# Fitting a nanobody to a DUF3775 domain-containing protein

The binder covers a patch of helices and loops on its target, a DUF3775 domain-containing protein. This surface mixes aromatic, polar and charged side chains.

Target sequence: MLDISTYKIAQIILMARELDRAEGELRGFLENLTEEEAVSLVAVMWIGRDTFGPDELEDAKQTAREEASSPTADYLLGTPHLSDHLENGLDALGLSASDDEDDLVRGG

Starting nanobody: QVQLVETGGGLVQPGGSLRLSCTASGFTFKHFDMNWVRQAPGKGLEWLSGITGVYGDTSYADSVKGRFTISRDNAKNTLYLQMNSLQPDDTAVYFCARVSLYYVSPDEPEYDYWGQGTQVTVSS

Here is the predicted structure of the unmutated complex.
């Protein structure tokens, strides 16, 4: 079960594509996530990166809780291709951020 | 209680072959990328090869490409390195290492656990 909304993931994807402008905004956004939101976000990224399969979401979440060795914001901001991994992870889970991304860009 | 145990090292003549094994325990092996790294006498660590956990995608350093083959058996929690056409320059201690899930680049992996190493000596 994802403990983070696809709308929040869409916001993260858009900021991650514009890091020259949005790095501070993205860091603040990530630092304000709850623990379970951060765990879900890392799990989605790992599924998109093919580290875990899409049927292993709860295993990925538990691994993120147990193996965390640095703050989530530092880890994700240092991850190459973060936005692509998140989109691929959502796709693998049968979800999509595309409509949410369109809403965010156009203002609703 | 993560453990990695290398076996299969030994003395071999130039041109010979060895197969190294690394048996893993204390973690869910299939979720972790694994690397082989060696250290020749008086030298630093040299990355040789890596393999991803879920899909088994492989990569190799140029110095061993075509001679070494990395593989894994997730059902047996075992990582392998098949080494062919061994030369005296391949003499080293060979380590298996678990890649941290929190790494940021395959070109600069961070290892959170290492085996004890197994000695490979290539000599006439």
């Amino acid at each position: 079960m994802l403990d983070i909304s696809t709308y929040k993931i869409a916001q993260i994807i858009l900021m991650a594509r514009e890091l020259d402008r949005a790095e501070g905004e993205l860091r603040g956004f990530l630092e304000n996530l709850t623990e379970e939101e951060a765990v879900s976000l890392v799990a989605v990224m790992w599924i998109g990166r093919d580290t875990f399969g899409p049927d292993e979401l709860e295993d990925a979440k538990q691994t993120a809780r147990e193996e965390a060795s640095s703050p989530t914001a530092d880890y994700l901001l240092g991850t190459p291709h973060l936005s692509d991994h998140l989109e691929n992870g959502l796709d693998a889970l049968g979800l999509s951020a595309s409509d949410d991304e369109d809403d965010l860009v156009r203002g609703g | 209680q993560v453990q990695l145990v290398e076996t299969g090292g030994g003395l071999v003549q130039p041109g010979g072959s060895l197969r190294l094994s690394c048996t893993a325990s204390g973690f869910t092996f299939k979720h972790f990328d694994m690397n082989w790294v060696r250290q020749a006498p008086g030298k630093g660590l040299e990355w040789l090869s890596g393999i991803t956990g879920v899909y088994g995608d492989t990569s190799y350093a140029d110095s061993v490409k075509g001679r070494f083959t990395i593989s894994r058996d997730n059902a047996k929690n075992t990582l392998y390195l098949q080494m062919n056409s061994l030369q005296p320059d391949d003499t080293a201690v060979y380590f298996c290492a678990r890649v941290s899930l929190y790494y940021v680049s395959p070109d600069e992996p961070e290892y959170d656990y290492w085996g004890q190493g197994t000695q490979v000596t290539v000599s006439s």

All structures and binding outcomes here are computer predictions, not measurements. Residues are numbered sequentially along each chain, not by an antibody scheme. Each mutant alters the running best in the nanobody's binding loops, CDR1, CDR2 or CDR3.

## Mutant 1

Is the joint effect of phenylalanine 32 to tyrosine and serine 105 to aspartate on predicted affinity positive, negative or null?

Result: Positive, and both carry forward. The starting nanobody cannot be placed reliably on the target. Now Tyr32 in CDR1 grazes target Thr63 and Glu67, while Asp105 in CDR3 makes no lasting contact. These sparse contacts do not explain the gain, and neither substitution can be credited alone.

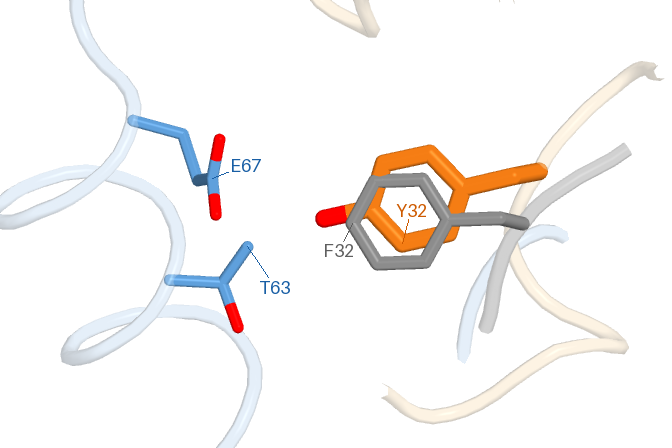
Phenylalanine 32 (gray) to tyrosine (orange), with target Thr63 and Glu67 (blue). Dashes in these pictures mark polar contacts in a single prediction; the discussion ignores those that don't recur across predictions.

## Mutant 2

How does tyrosine 102 to arginine affect the computed favorability of binding?

Result: It goes down, so Tyr102 stays. This CDR3 tyrosine lies against target Trp46, Glu67, Ala68 and Tyr75 and hydrogen-bonds to the Ala64 backbone. Arginine leaves the placement uncertain, probably because a flexible, charged chain cannot replace the ring.

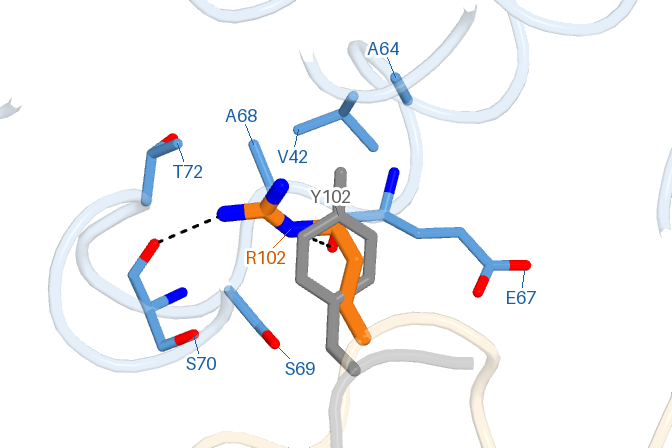
Tyrosine 102 to arginine, with target Val42, Ala64, Glu67 and Ala68.

## Mutant 3

What do tyrosine 55 to arginine and valine 104 to threonine together do to predicted binding?

Result: Nothing notable, and neither is kept. In CDR2, Arg55 trades tyrosine's hydrogen bond and packing with target Asp50 for a salt bridge. In CDR3, Thr104 keeps valine's contact with target Tyr75 and adds Gly78 and Thr79. Binder Tyr103 also gains a hydrogen bond to target Arg49, so extra contacts need not mean improvement.

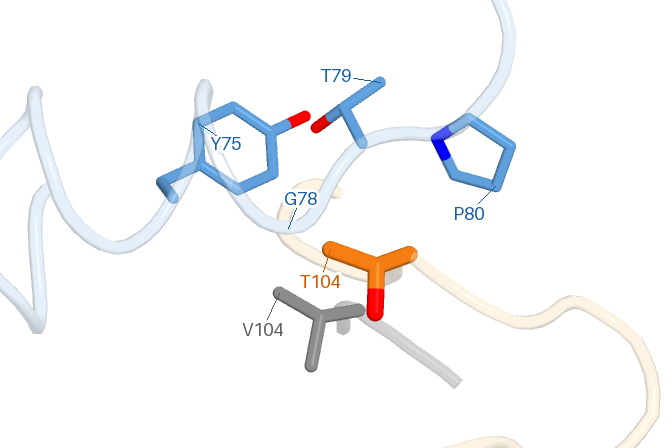
Valine 104 to threonine, with target Tyr75, Gly78 and Thr79, the old binder overlaid on the new pose.

## Mutant 4

Would the leucine 101 to tyrosine mutant outcompete the running best for the target?

Result: No, it is predicted to lose and is dropped. Leu101 in CDR3 rests on target Trp46, and its backbone hydrogen-bonds to target Tyr75. Tyrosine yields no dependable complex, suggesting that its ring is too bulky here.

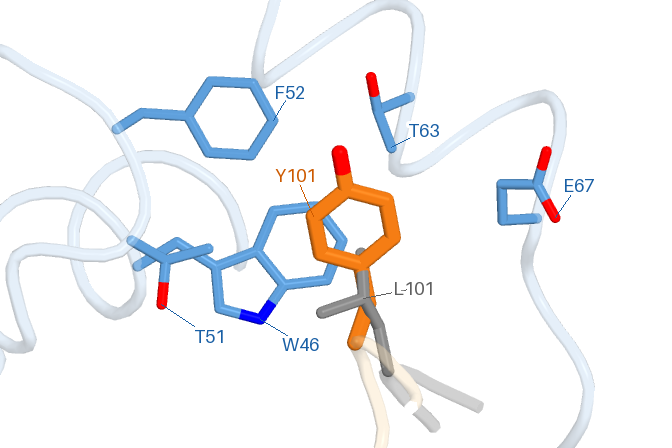
Leucine 101 to tyrosine, with target Trp46, Phe52 and Thr63.

## Mutant 5

How does the histidine 31 to isoleucine mutant stack up against the running best?

Result: Far behind in predicted binding, so His31 stays. This CDR1 histidine leans on target Phe52 and hydrogen-bonds to target Glu56. Isoleucine's side chain cannot make that bond, which may be why the mutant finds no clear position.

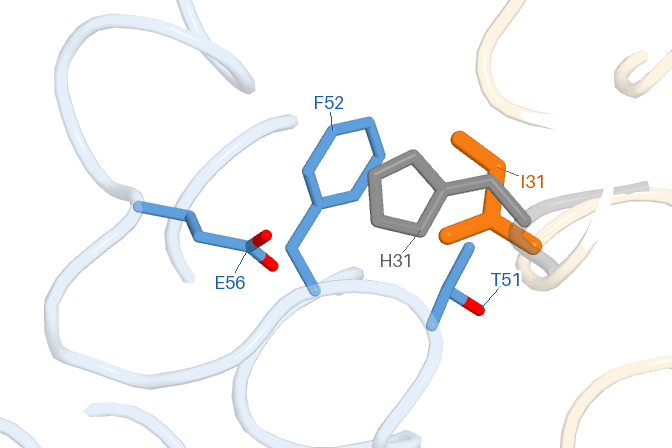
Histidine 31 to isoleucine, overlaid on the earlier pose, with target Thr51, Phe52 and Glu56.

## Mutant 6

Is the effect of leucine 101 to isoleucine on predicted affinity positive, negative or null?

Result: Positive, giving a new running best. Like leucine, Ile101 meets target Trp46, but it also reaches Thr51, Phe52, Thr63 and Glu67, and its backbone hydrogen bond moves from target Tyr75 to Arg49. Binder Tyr103 gains a hydrogen bond to that arginine too. At equal size, branching nearer the backbone seems to fit better.

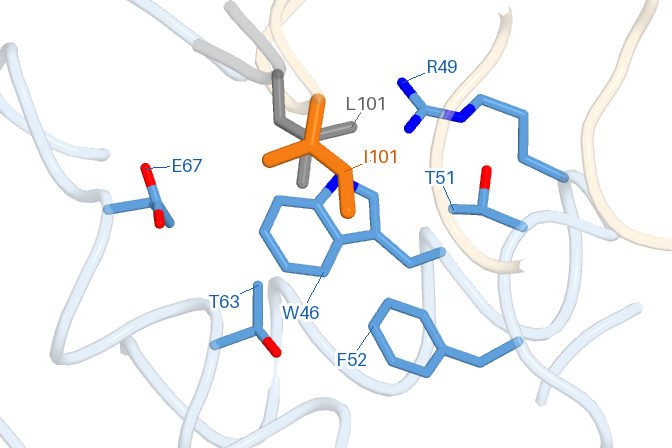
Leucine 101 to isoleucine, with target Trp46, Arg49, Thr51 and Phe52.

## Mutant 7

How is the computed favorability of binding affected by arginine 98 to asparagine?

Result: It falls sharply, so Arg98 stays. This CDR3 arginine forms a salt bridge with target Glu67. With short, neutral asparagine the docking becomes unreliable, probably for lack of that charge pair.

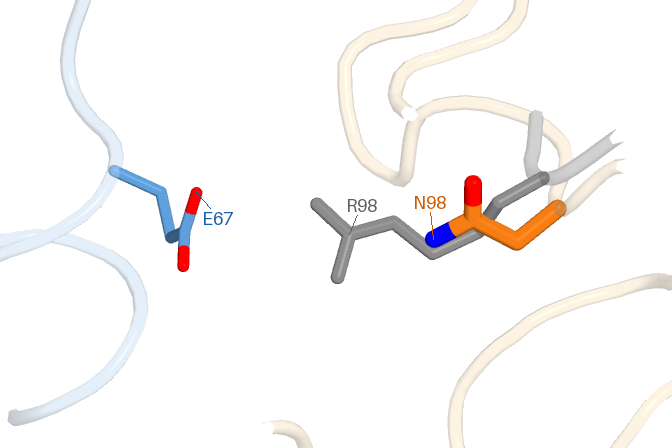
Arginine 98 to asparagine, with target Glu67.

## Mutant 8

What does valine 54 to threonine do to binding?

Result: It strengthens predicted binding and is kept. Val54 in CDR2 only brushes target Asp50 and Thr51. Threonine rests against the aspartate and hydrogen-bonds to both residues' backbones. Its hydroxyl apparently engages this loop without adding bulk.

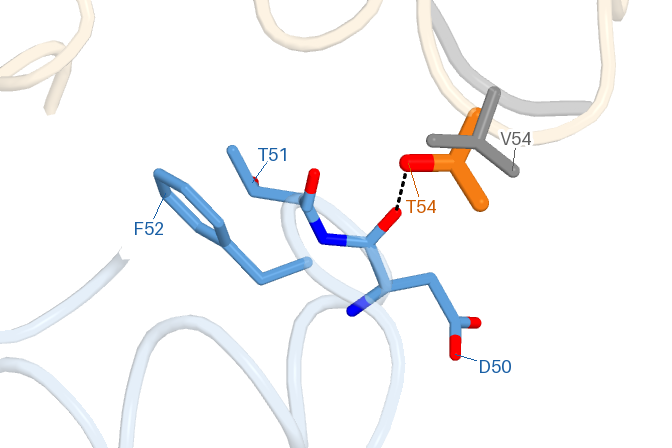
Valine 54 to threonine, with target Asp50, Thr51 and Phe52.

## Mutant 9

Would the arginine 98 to tyrosine mutant outcompete the running best?

Result: No, it is expected to lose badly and is discarded. Tyrosine cannot form the salt bridge to target Glu67, and no convincing complex emerges. Both a small and a large neutral replacement fail, pointing to a need for charge.

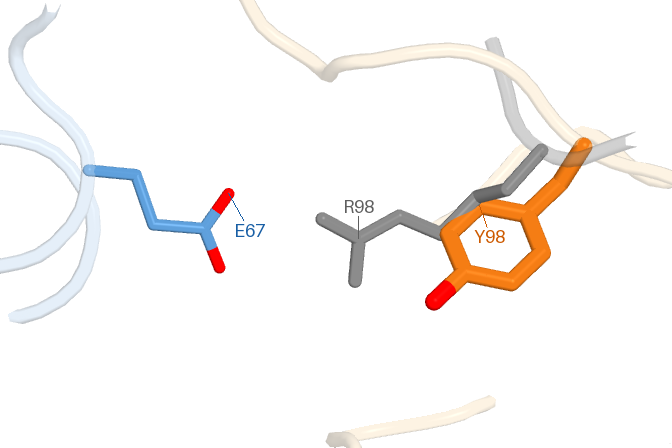
Arginine 98 to tyrosine, with target Glu67.

## Mutant 10

How does the tyrosine 102 to valine mutant compare with the running best on modelled binding?

Result: Far behind it, so Tyr102 remains. The tyrosine now spans target Val42, Trp46, Ala64, Glu67, Ala68 and Tyr75. Valine lacks both that reach and a hydroxyl for the target's Ala64 backbone, plausibly explaining its uncertain placement.

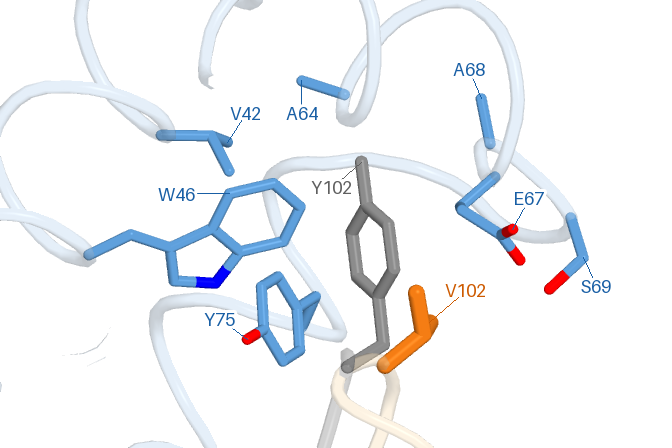
Tyrosine 102 to valine, with target Val42, Trp46, Ala64 and Tyr75.

## Mutant 11

Is the effect of tyrosine 103 to asparagine on predicted affinity positive, negative or null?

Result: Null, and Tyr103 stays. This CDR3 side chain packs against and hydrogen-bonds to target Arg49, while its backbone bonds to target Arg49 and Tyr75. Asparagine merely skims that tyrosine. Binder Ile101 switches its backbone bond from target Arg49 to Tyr75 and leaves target Thr51, and binder Thr54 loses its bond to target Asp50. The contacts do not explain why these losses are tolerated.

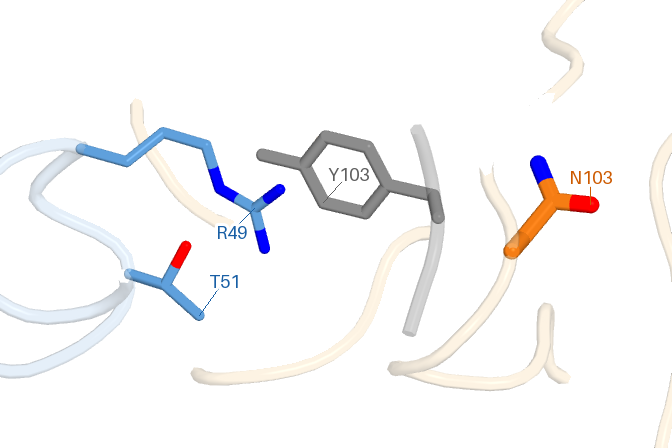
Tyrosine 103 to asparagine, with target Arg49 and Thr51.

## Mutant 12

How does tyrosine 55 to histidine affect the computed favorability of binding?

Result: It goes up, and His55 carries forward. Tyr55 by now only rests against target Asp50, and histidine adds a hydrogen bond. Since tyrosine made such a bond earlier, and mutant 3 gained nothing with a salt bridge, the smaller ring's fit may also matter.

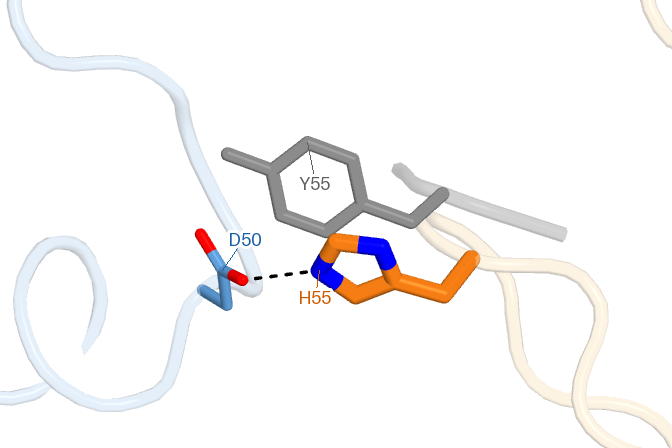
Tyrosine 55 to histidine, with target Asp50.

## Mutant 13

What do isoleucine 101 to tryptophan and tyrosine 103 to arginine together do to binding?

Result: They greatly weaken predicted binding and are dropped. The original residues grip the surface around target Trp46 and Arg49, whereas the mutant has no trustworthy docking. Crowding by tryptophan would echo mutant 4, but the substitutions' effects cannot be separated.

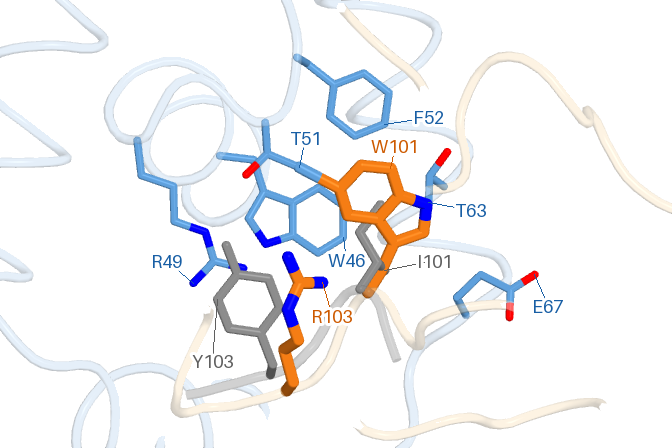
Isoleucine 101 to tryptophan and tyrosine 103 to arginine, with target Trp46, Arg49 and Phe52.

## Mutant 14

Would the valine 104 to glutamine mutant outcompete the running best?

Result: Yes, it is predicted to, and it takes over. Val104 lies against target Tyr75, Gly78 and Thr79. Glutamine gives up the last of these but hydrogen-bonds to the backbones of target Asp74 and Tyr75. Its amide probably reaches where the shorter threonine of mutant 3 cannot.

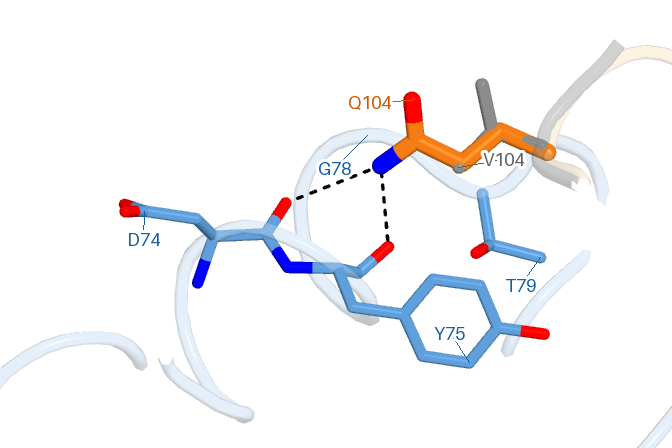
Valine 104 to glutamine, with target Asp74, Tyr75, Gly78 and Thr79.

## Mutant 15

How does the mutant combining tyrosine 32 to phenylalanine and tyrosine 102 to alanine stack up against the running best?

Result: Far behind in predicted binding, so neither is kept. Binder residue 32 stays marginal, grazing target Glu67 but no longer Thr63. Binder Ala102 retains only target Tyr75 from tyrosine's broad footprint and loses the hydrogen bond. That loss is the likelier cause given mutants 2 and 10, though it is not isolated here.

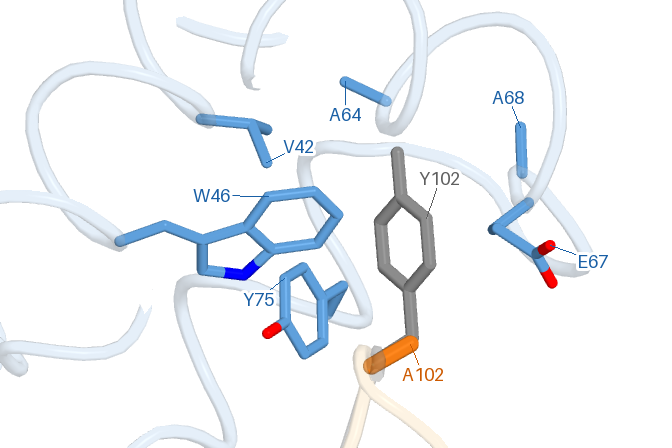
Tyrosine 102 to alanine, with target Trp46, Ala64 and Tyr75.

## Mutant 16

Is the effect of isoleucine 101 to proline on predicted affinity positive, negative or null?

Result: Negative, so Ile101 stays. Proline adds backbone hydrogen bonds to target Trp46 and Tyr75 but loses packing against target Thr51 and Phe52. Binder Lys30 and His31 lose their salt bridge and hydrogen bond to target Glu56. New contacts from binder His31 to target Asp59 and binder Tyr103 to target Thr51 apparently do not compensate. Proline's rigid ring may shift how the nanobody sits.

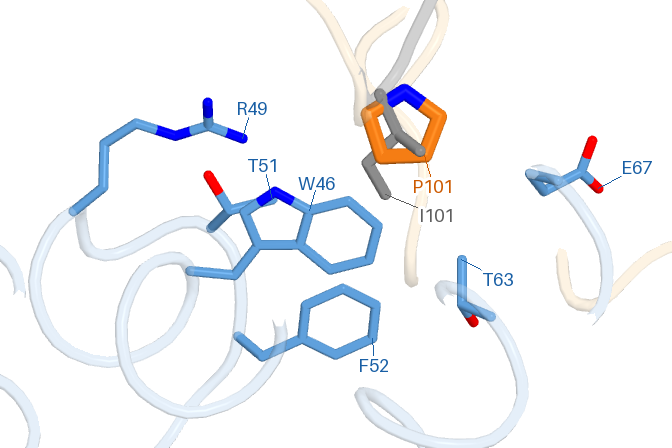
Isoleucine 101 to proline, with target Trp46, Thr51 and Phe52.

## What the target wants

The overall best is mutant 14, predicted to bind far better than the start. It carries the new residues Tyr32, Thr54, His55, Ile101, Gln104 and Asp105.

Final nanobody: QVQLVETGGGLVQPGGSLRLSCTASGFTFKHYDMNWVRQAPGKGLEWLSGITGTHGDTSYADSVKGRFTISRDNAKNTLYLQMNSLQPDDTAVYFCARVSIYYQDPDEPEYDYWGQGTQVTVSS

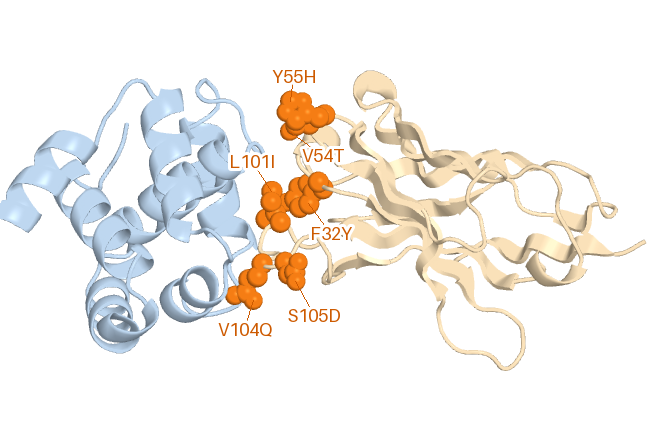
The final complex, with the target pale blue, the binder pale orange and side chains that differ from the start as orange spheres.

The predictions favor a CDR3 with compact, branched Ile101 and aromatic Tyr102 against target Trp46 and its neighbors, and positively charged Arg98 paired with target Glu67. Binder Asp112 also lies near that glutamate, a possible repulsion left untested.

Around this core they favor polar partners: binder Lys30 and His31 for target Glu56, binder His55 for target Asp50, and binder Thr54 and Gln104 for the target's backbone. Binder Tyr103, though well connected, appears replaceable by asparagine.

They disfavor bulky aromatics or proline at binder position 101, small or positively charged replacements at 102, loss of the charge at 98, and an aliphatic side chain at 31.